# Substitutions in a nanobody against small acid-soluble spore protein Tlp

The target is the small acid-soluble spore protein Tlp from Paenibacillaceae.

Target sequence: MAKPDNRADNAEKIQNAIDNTRDNIQATNDYLDEHADEINGEELHNLKHKNEKRKRAIEGFEAEYQDEKNQ

Starting nanobody, numbered sequentially along the chain: QVQLQESGGGLVQAGGSLRLSCAASGRTFSIYRMGWFRQAPGKEREFVATITPSRGRTYYTDSVKGRFTISRDNAKNTVYLQMNSLKPDDTAVYYCAAGDSEGGDPSRPSPDAYWGQGTQVTVSS

The two are predicted to dock like this:
């Protein structure tokens, strides 16, 4: 049947996912800033698109975190 | 796109140390989370360690905490795994990986992660 869920462990895993995704966003932004003269339009678009997907993932993680907190 | 090449594997007695290296091609190394995974014969590939690209946050599987250290040098496009106090259970092919994690879980690489060819580590008793 259902095993006990440790809501504190779930919240910690969600926070780690948020922090790691923010780290990826920052690394990509730093790369774009540092290499602006070298990056063609296709690479720029792909990396910005990936960062937009990461931002949407963070929104989902944050909603999930609030649900865990309100239990 | 990135290509990864591991090195530093070999045969070592229990209690010994090895340092693995993973050299990456291209200028995009700095954007990738890097990790080490390992696969023993007849077993599934398992997570060992990862390091984040911006702040260098590290994560380890429990069986290697305190013994293994992951690090990265963006100037050299290289990630390292320092392995101390090696045990026979550490025997495996060690793979370097670059890419996001699935669902934000550091132990689950994304399906589109890049992988090296692997380097054999053998720990004799």
């Amino acid at each position: 049947m259902a095993k006990p869920d440790n809501r504190a462990d779930n919240a910690e895993k969600i926070q780690n996912a948020i922090d790691n995704t923010r780290d990826n966003i920052q690394a990509t932004n730093d790369y774009l800033d540092e290499h602006a003269d070298e990056i063609n339009g296709e690479e720029l678009h792909n990396l910005k698109h990936k960062n937009e997907k990461r931002k949407r993932a963070i929104e989902g993680f944050e909603a999930e975190y609030q649900d865990e907190k309100n239990q | 796109q990135v290509q990864l090449q591991e090195s530093g594997g070999g045969l070592v007695q229990a209690g010994g140390s090895l340092r693995l290296s993973c050299a990456a091609s291209g200028r995009t190394f700095s954007i990738y989370r890097m990790g080490w995974f390992r696969q023993a014969p007849g077993k599934e590939r398992e997570f060992v360690a990862t390091i984040t690209p911006s702040r260098g946050r590290t994560y380890y599987t429990d069986s290697v905490k305190g013994r293994f250290t992951i690090s990265r040098d963006n100037a050299k496009n290289t990630v390292y795994l320092q392995m101390n106090s090696l045990k026979p259970d550490d025997t495996a092919v060690y793979y370097c990986a670059a890419g996001d994690s699935e669902g934000g879980d550091p132990s689950r690489p994304s399906p589109d992660a890049y992988w090296g060819q692997g380097t054999q580590v053998t720990v004799s008793s």

Every structure described here, and every gain, loss or tie, is a computed estimate and not a measurement.

## Step 1: R57T

R57T, in CDR2, gives a better predicted binder than the starting design. The binder's Arg57 packs against the target's Asp19 and forms a salt bridge with it, whereas Thr57 has no lasting contact with the target. The contacts alone do not explain the gain. One possibility is that the salt bridge does not repay the cost of immobilizing a long, flexible, well-hydrated side chain. The Thr57 variant becomes the working design.

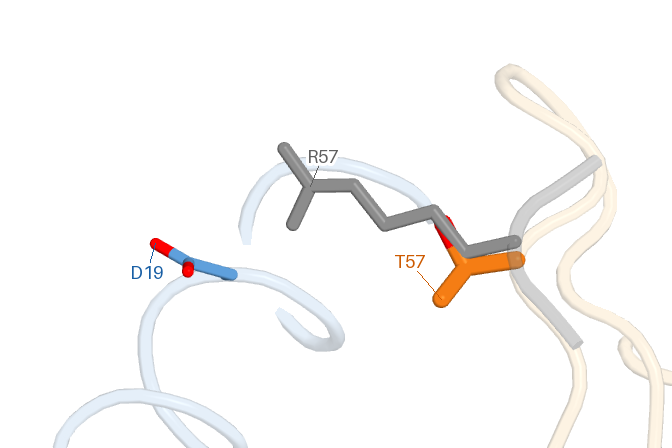
R57T beside the target's Asp19, with the old side chain in gray, the new one in orange and target residues in blue. Each close-up shows one of several predicted models, with close polar atoms joined by dashes; the description keeps to bonds found in a majority of the models.

## Step 2: T28S + R33Y + G104M + P106H

With T28S + R33Y + G104M + P106H, the nanobody comes out behind the working design in the prediction. In CDR1, Ser28 rests on the target's Tyr31 as threonine does, and Tyr33 packs on the target's Asn20, which arginine only grazes. In CDR3, Met104 lies against the target's Ile14 and Ala17, where glycine merely brushes Ala17 and Phe61. His106 adds a hydrogen bond to the target's Asn20, where proline has no steady contact.

These added contacts do not account for the decline, and no single substitution can be blamed. The whole set is dropped.

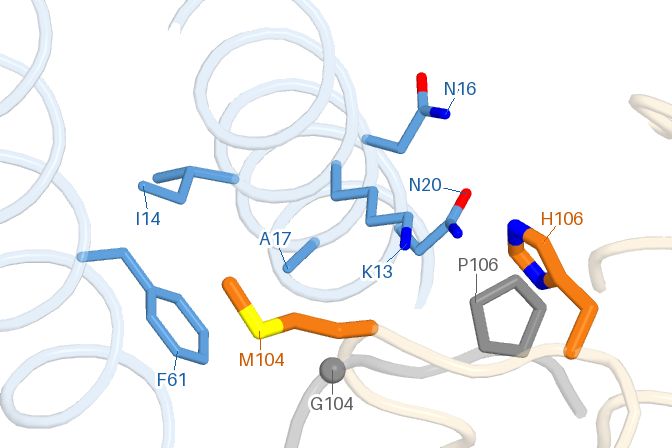
G104M and P106H, with the target's Lys13, Ile14, Asn16, Ala17, Asn20 and Phe61.

## Step 3: G103R

G103R leaves the prediction about where it was. The binder's Gly103, in CDR3, hardly reaches the target's Phe61. Arginine packs its long side chain against that ring and forms a salt bridge with the target's Glu64. The chemistry is complementary, but its benefit may be offset by the loss of glycine's backbone freedom. The working design keeps Gly103.

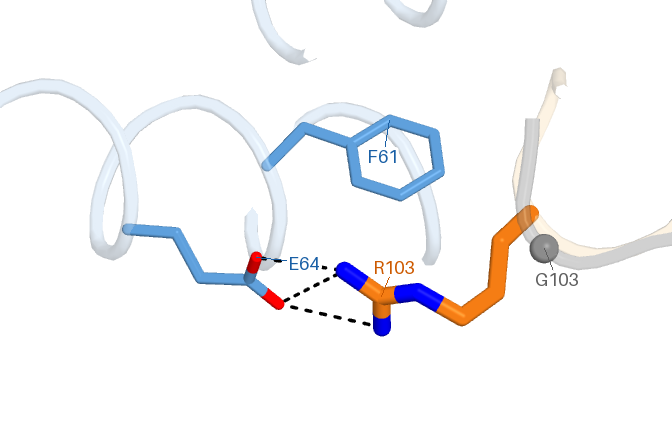
G103R with the target's Phe61 and Glu64.

## Step 4: I31V

I31V makes the nanobody a poorer predicted binder. Both isoleucine and valine at this CDR1 position pack against the target's Tyr31, so the partner is unchanged. Valine is shorter by one carbon and probably covers the aromatic ring less fully. Even a conservative substitution can matter at a hydrophobic contact, and Ile31 stays.

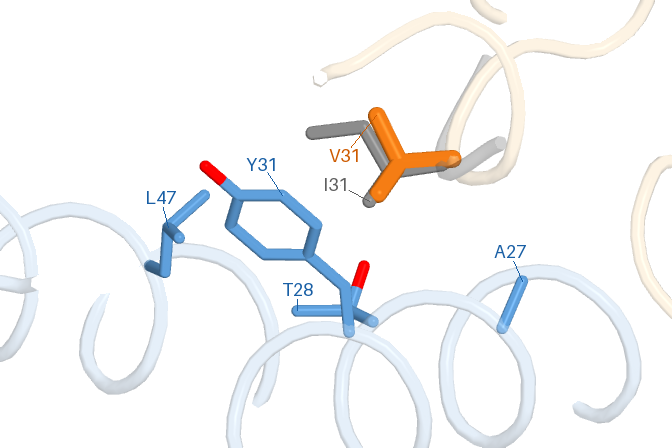
I31V with the target's Ala27, Thr28, Tyr31 and Leu47.

## Step 5: T52R

T52R comes out far behind in the prediction. The binder's Thr52, in CDR2, packs against the target's Asp23 and hydrogen-bonds to it. With arginine there, the complex cannot be modelled with confidence, so no new contacts can be described. A positive charge might seem a good match for aspartate, but this very long side chain probably cannot be accommodated where the two surfaces lie so close. Thr52 is retained.

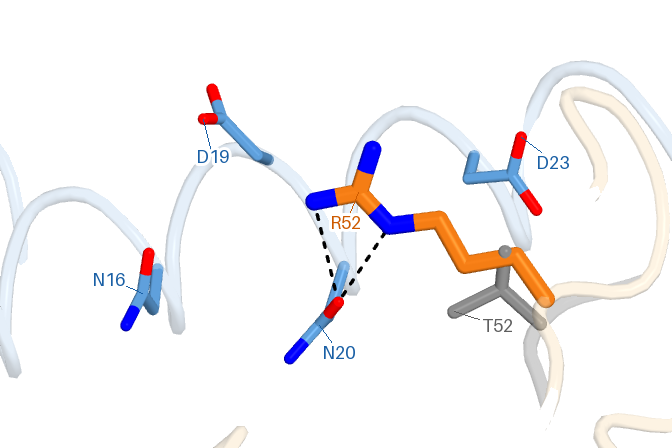
T52R with the target's Asn16, Asp19, Asn20 and Asp23.

## Step 6: P109M

The prediction is essentially unchanged by P109M. Neither proline nor methionine at this CDR3 position makes a persistent contact with the target, so there is no direct interaction to gain or lose. The substitution is not carried forward.

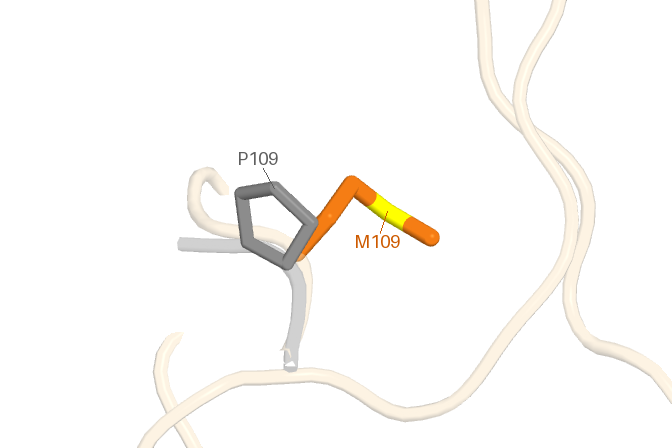
P109M, with no target residue near enough to be drawn.

## Step 7: T28S + R33A + S101L + G103R

The combination T28S + R33A + S101L + G103R is a better predicted binder than the working design. Ser28 preserves the packing on the target's Tyr31. Ala33 gives up arginine's glancing contacts with the target's Asn20 and Asn24, while Leu101 in CDR3 packs on Asn20, where serine has no steady contact. Arg103 again lies against the target's Phe61 and pairs with Glu64.

Unchanged binder residues gain contacts too. Arg27 packs on the target's Glu38, Pro53 packs on its Asp23, and the backbone of Gly104 hydrogen-bonds to its Asn20.

Removing a bulky, poorly engaged arginine may let CDR3 settle around the target's Asn20. The credit nevertheless belongs to the group, since G103R alone is neutral and the others are not tested singly. All four substitutions enter the working design.

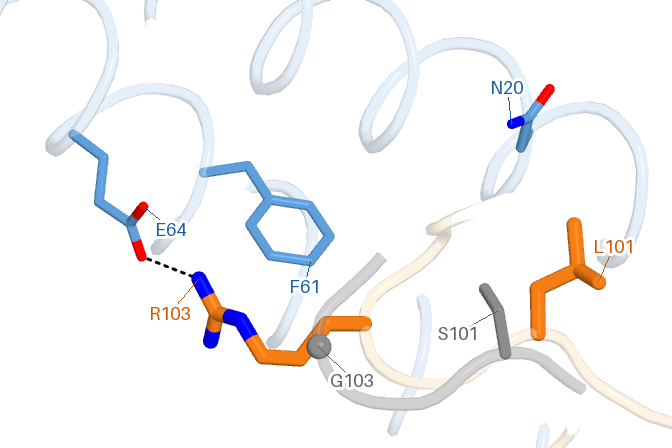
G103R and S101L, with the target's Asn20, Phe61 and Glu64.

## Step 8: S30G

S30G finishes level with the working design in the prediction. The binder's Ser30, in CDR1, only skims the target's Ala27 and Tyr31, and glycine keeps a faint contact with Ala27. The serine hydroxyl appears to contribute little at this edge of the interface. Ser30 remains in place.

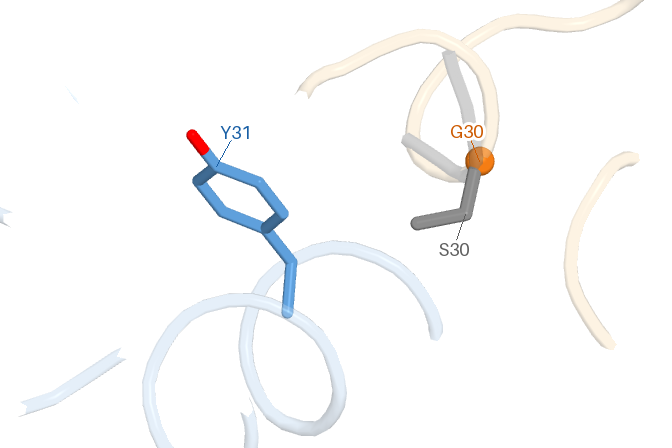
S30G beside the target's Tyr31.

## Step 9: T52L

With T52L, the nanobody is neither a better nor a poorer predicted binder. Leucine cannot make threonine's hydrogen bond to the target's Asp23, but it packs against both Asp23 and Asn20. Meanwhile, the binder's Leu101 loses its own contact with Asn20.

Read alongside T52R, this suggests that the hydrogen bond is replaceable and that the position accepts a moderately larger neutral residue, though not a long charged one. The working design keeps threonine.

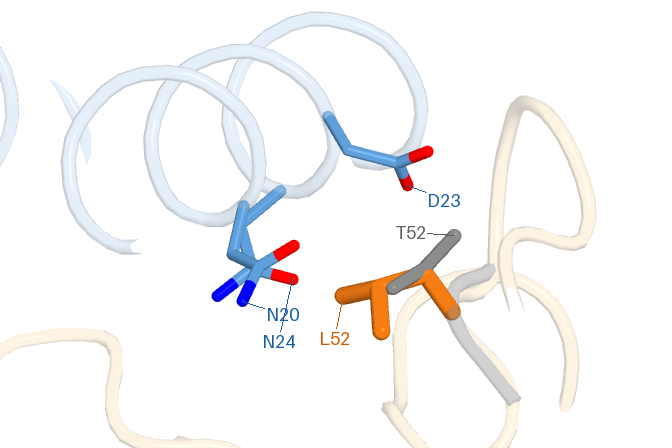
T52L with the target's Asn20, Asp23 and Asn24.

## Step 10: I31N + S54Q + D100Y + R103N

I31N + S54Q + D100Y + R103N yields a far poorer predicted binder. No reliable bound arrangement emerges, so only the original contacts can be examined. The binder's Ile31 packs on the target's Tyr31. Ser54 fits against the target's Asp23, Gln26 and Ala27, with a backbone hydrogen bond to Asp23. Asp100 forms salt bridges with the target's Lys50 and Arg54, and Arg103 engages its Phe61 and Glu64.

The substitutions make a hydrophobic contact polar, enlarge a closely fitted residue and remove two complementary charges. Any of these could be harmful, and their effects cannot be separated. None is kept.

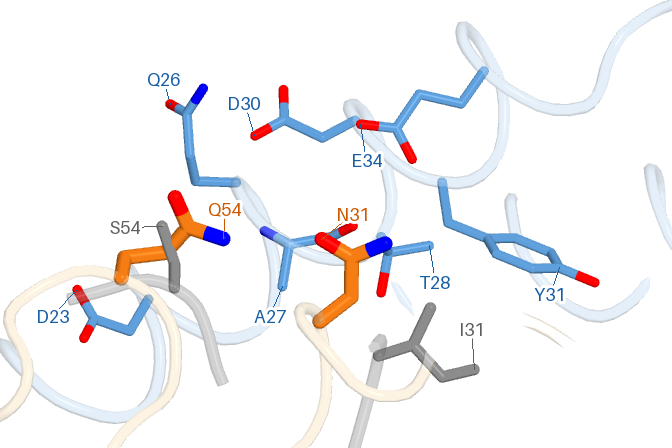
S54Q and I31N, with the target's Asp23, Gln26, Ala27, Thr28, Asp30, Tyr31 and Glu34.

## Step 11: T57R

T57R, which restores the starting residue, comes out behind in the prediction. Threonine makes no steady contact, while arginine recovers the salt bridge with the target's Asp19. The result agrees with step 1: in both backgrounds the design fares better without this arginine, so a visible ion pair need not be a net benefit. Thr57 stays.

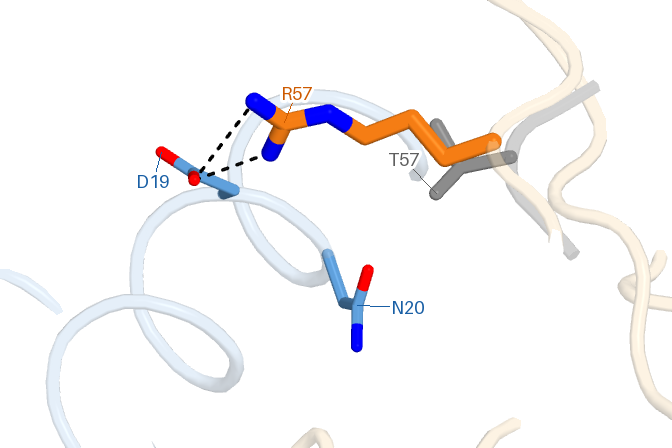
T57R with the target's Asp19 and Asn20.

## Step 12: G104L

G104L makes little difference to the prediction. The backbone hydrogen bond from the binder's Gly104 to the target's Asn20 disappears, and leucine finds no stable partner. Elsewhere, the binder's Glu102 hydrogen-bonds to Asn20 and packs on the target's Ala17, and its Thr52 also packs on Asn20. The binder's Leu101 leaves Asn20, and its Arg27 no longer packs on the target's His35 and Glu38.

The interface seems to rearrange with gains and losses in rough balance. Gly104 is retained.

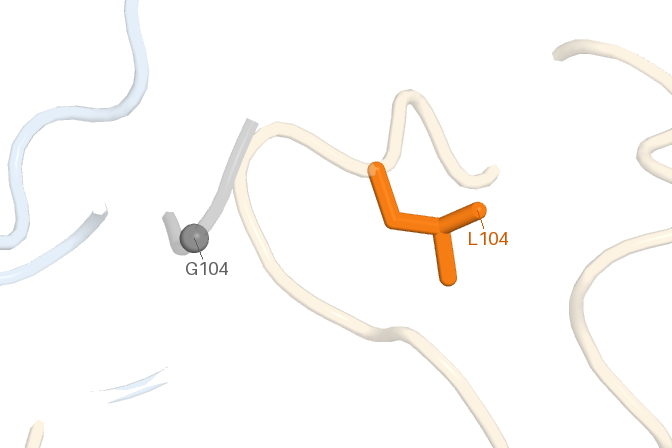
G104L, with the old binder laid onto the new pose and no target residue close enough to be drawn.

## Step 13: Y59T

The Y59T variant is a poorer predicted binder. The binder's Tyr59, at the end of CDR2, packs against the target's Asn16 and Asn20 and hydrogen-bonds to Asn20. Threonine keeps none of these contacts. It also carries a hydroxyl, but presumably lacks the reach and broad surface that the aromatic ring supplies. Tyr59 stays in the working design.

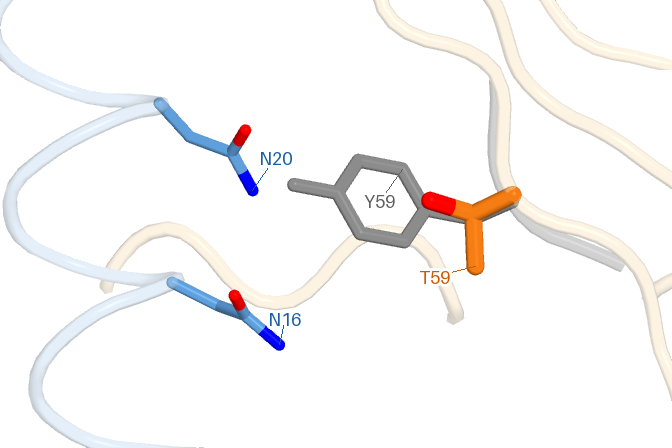
Y59T with the target's Asn16 and Asn20.

## Step 14: P53W

P53W puts the nanobody far behind in the prediction. The binder's Pro53, in CDR2, sits against the target's Asp23 and Ala27, and the tryptophan variant has no dependable model of the complex. A large indole ring probably cannot fit against this stretch of helix. Losing proline's rigidity may also disturb the loop, whose neighboring residues bond to the target's Asp23. The substitution is discarded.

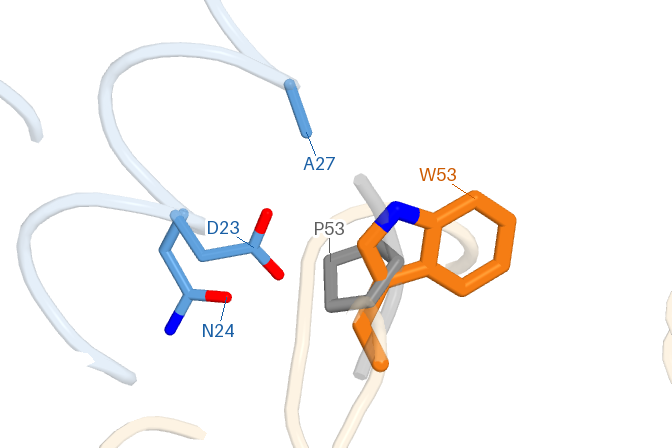
P53W with the target's Asp23, Asn24 and Ala27.

## Step 15: P109M

On the present working design, P109M gives a better predicted binder. As in step 6, neither residue is in steady contact with the target, so the contacts offer no explanation. The background now includes the step 7 substitutions, and replacing proline might help the altered CDR3 adopt a suitable shape, although this is conjecture. Met109 joins the working design.

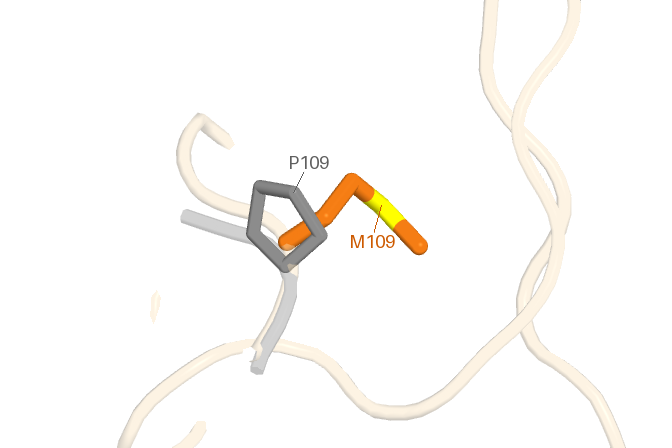
P109M, with no target residue within drawing distance.

## Step 16: G104R

G104R roughly ties with the working design in the prediction. The binder's Arg104 gives up glycine's backbone hydrogen bond to the target's Asn20, packs on Phe61 and forms a salt bridge with Glu64. The neighboring Arg103 loses its own bridge to Glu64 and gains packing on the target's Ala57. The binder's Tyr59 and Leu101 stop packing on the target's Asn16 and Asn20, respectively.

One arginine apparently takes over the other's partner, with no net benefit. Gly104 is kept.

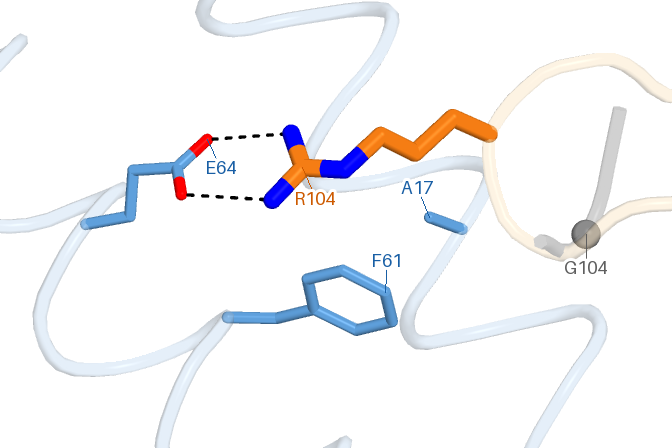
G104R with the target's Ala17, Phe61 and Glu64, the old binder being laid onto the new pose.

## The final design

The best design is that of step 15, which carries T28S + R33A + R57T + S101L + G103R + P109M. It is a far better predicted binder than the starting nanobody, and its interface is modelled with confidence.

Final sequence: QVQLQESGGGLVQAGGSLRLSCAASGRSFSIYAMGWFRQAPGKEREFVATITPSRGTTYYTDSVKGRFTISRDNAKNTVYLQMNSLKPDDTAVYYCAAGDLERGDPSRMSPDAYWGQGTQVTVSS

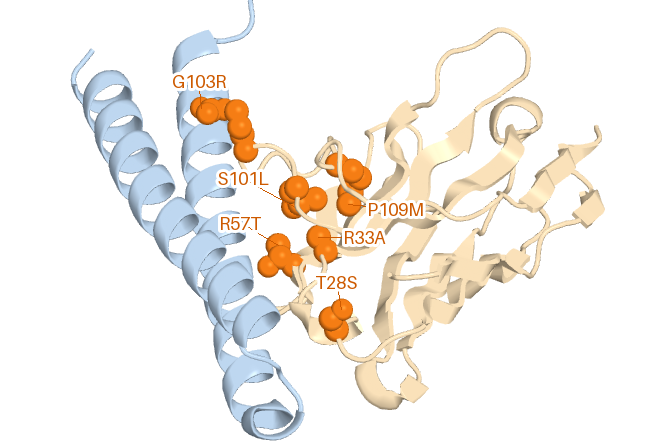
The final complex, with the target in pale blue, the binder in pale orange and side chains that differ from the start as orange spheres.

## What the target wants from a binder

The predictions favor a compact CDR2 against the target's helical surface from Asp23 to Ala27. Binder position 52 takes threonine or leucine, Pro53 and Ser54 pack closely, and the backbone at 54 and 55 hydrogen-bonds to Asp23. On either side, the models prefer side chains with enough reach: isoleucine at 31 against the target's Tyr31, and tyrosine at 59 against its Asn16 and Asn20.

The favored design also places Leu101 and the Gly104 backbone at the target's Asn20. It matches charges by pairing the binder's Arg27 with Glu43, Asp100 with Lys50 and Arg54, and Arg103 with Glu64, although none of these pairs is shown to help in isolation. Ser28 and Ala33 are supported only as part of a group, and Met109 only in the later background.

The predictions argue against arginine at binder positions 52 and 57, tryptophan at 53, valine at 31 and threonine at 59. Larger side chains at 104, tested alone, merely redistribute contacts. Overall, the models favor preserving the close fit of CDR2 over adding bulk or salt bridges wherever a partner lies within reach.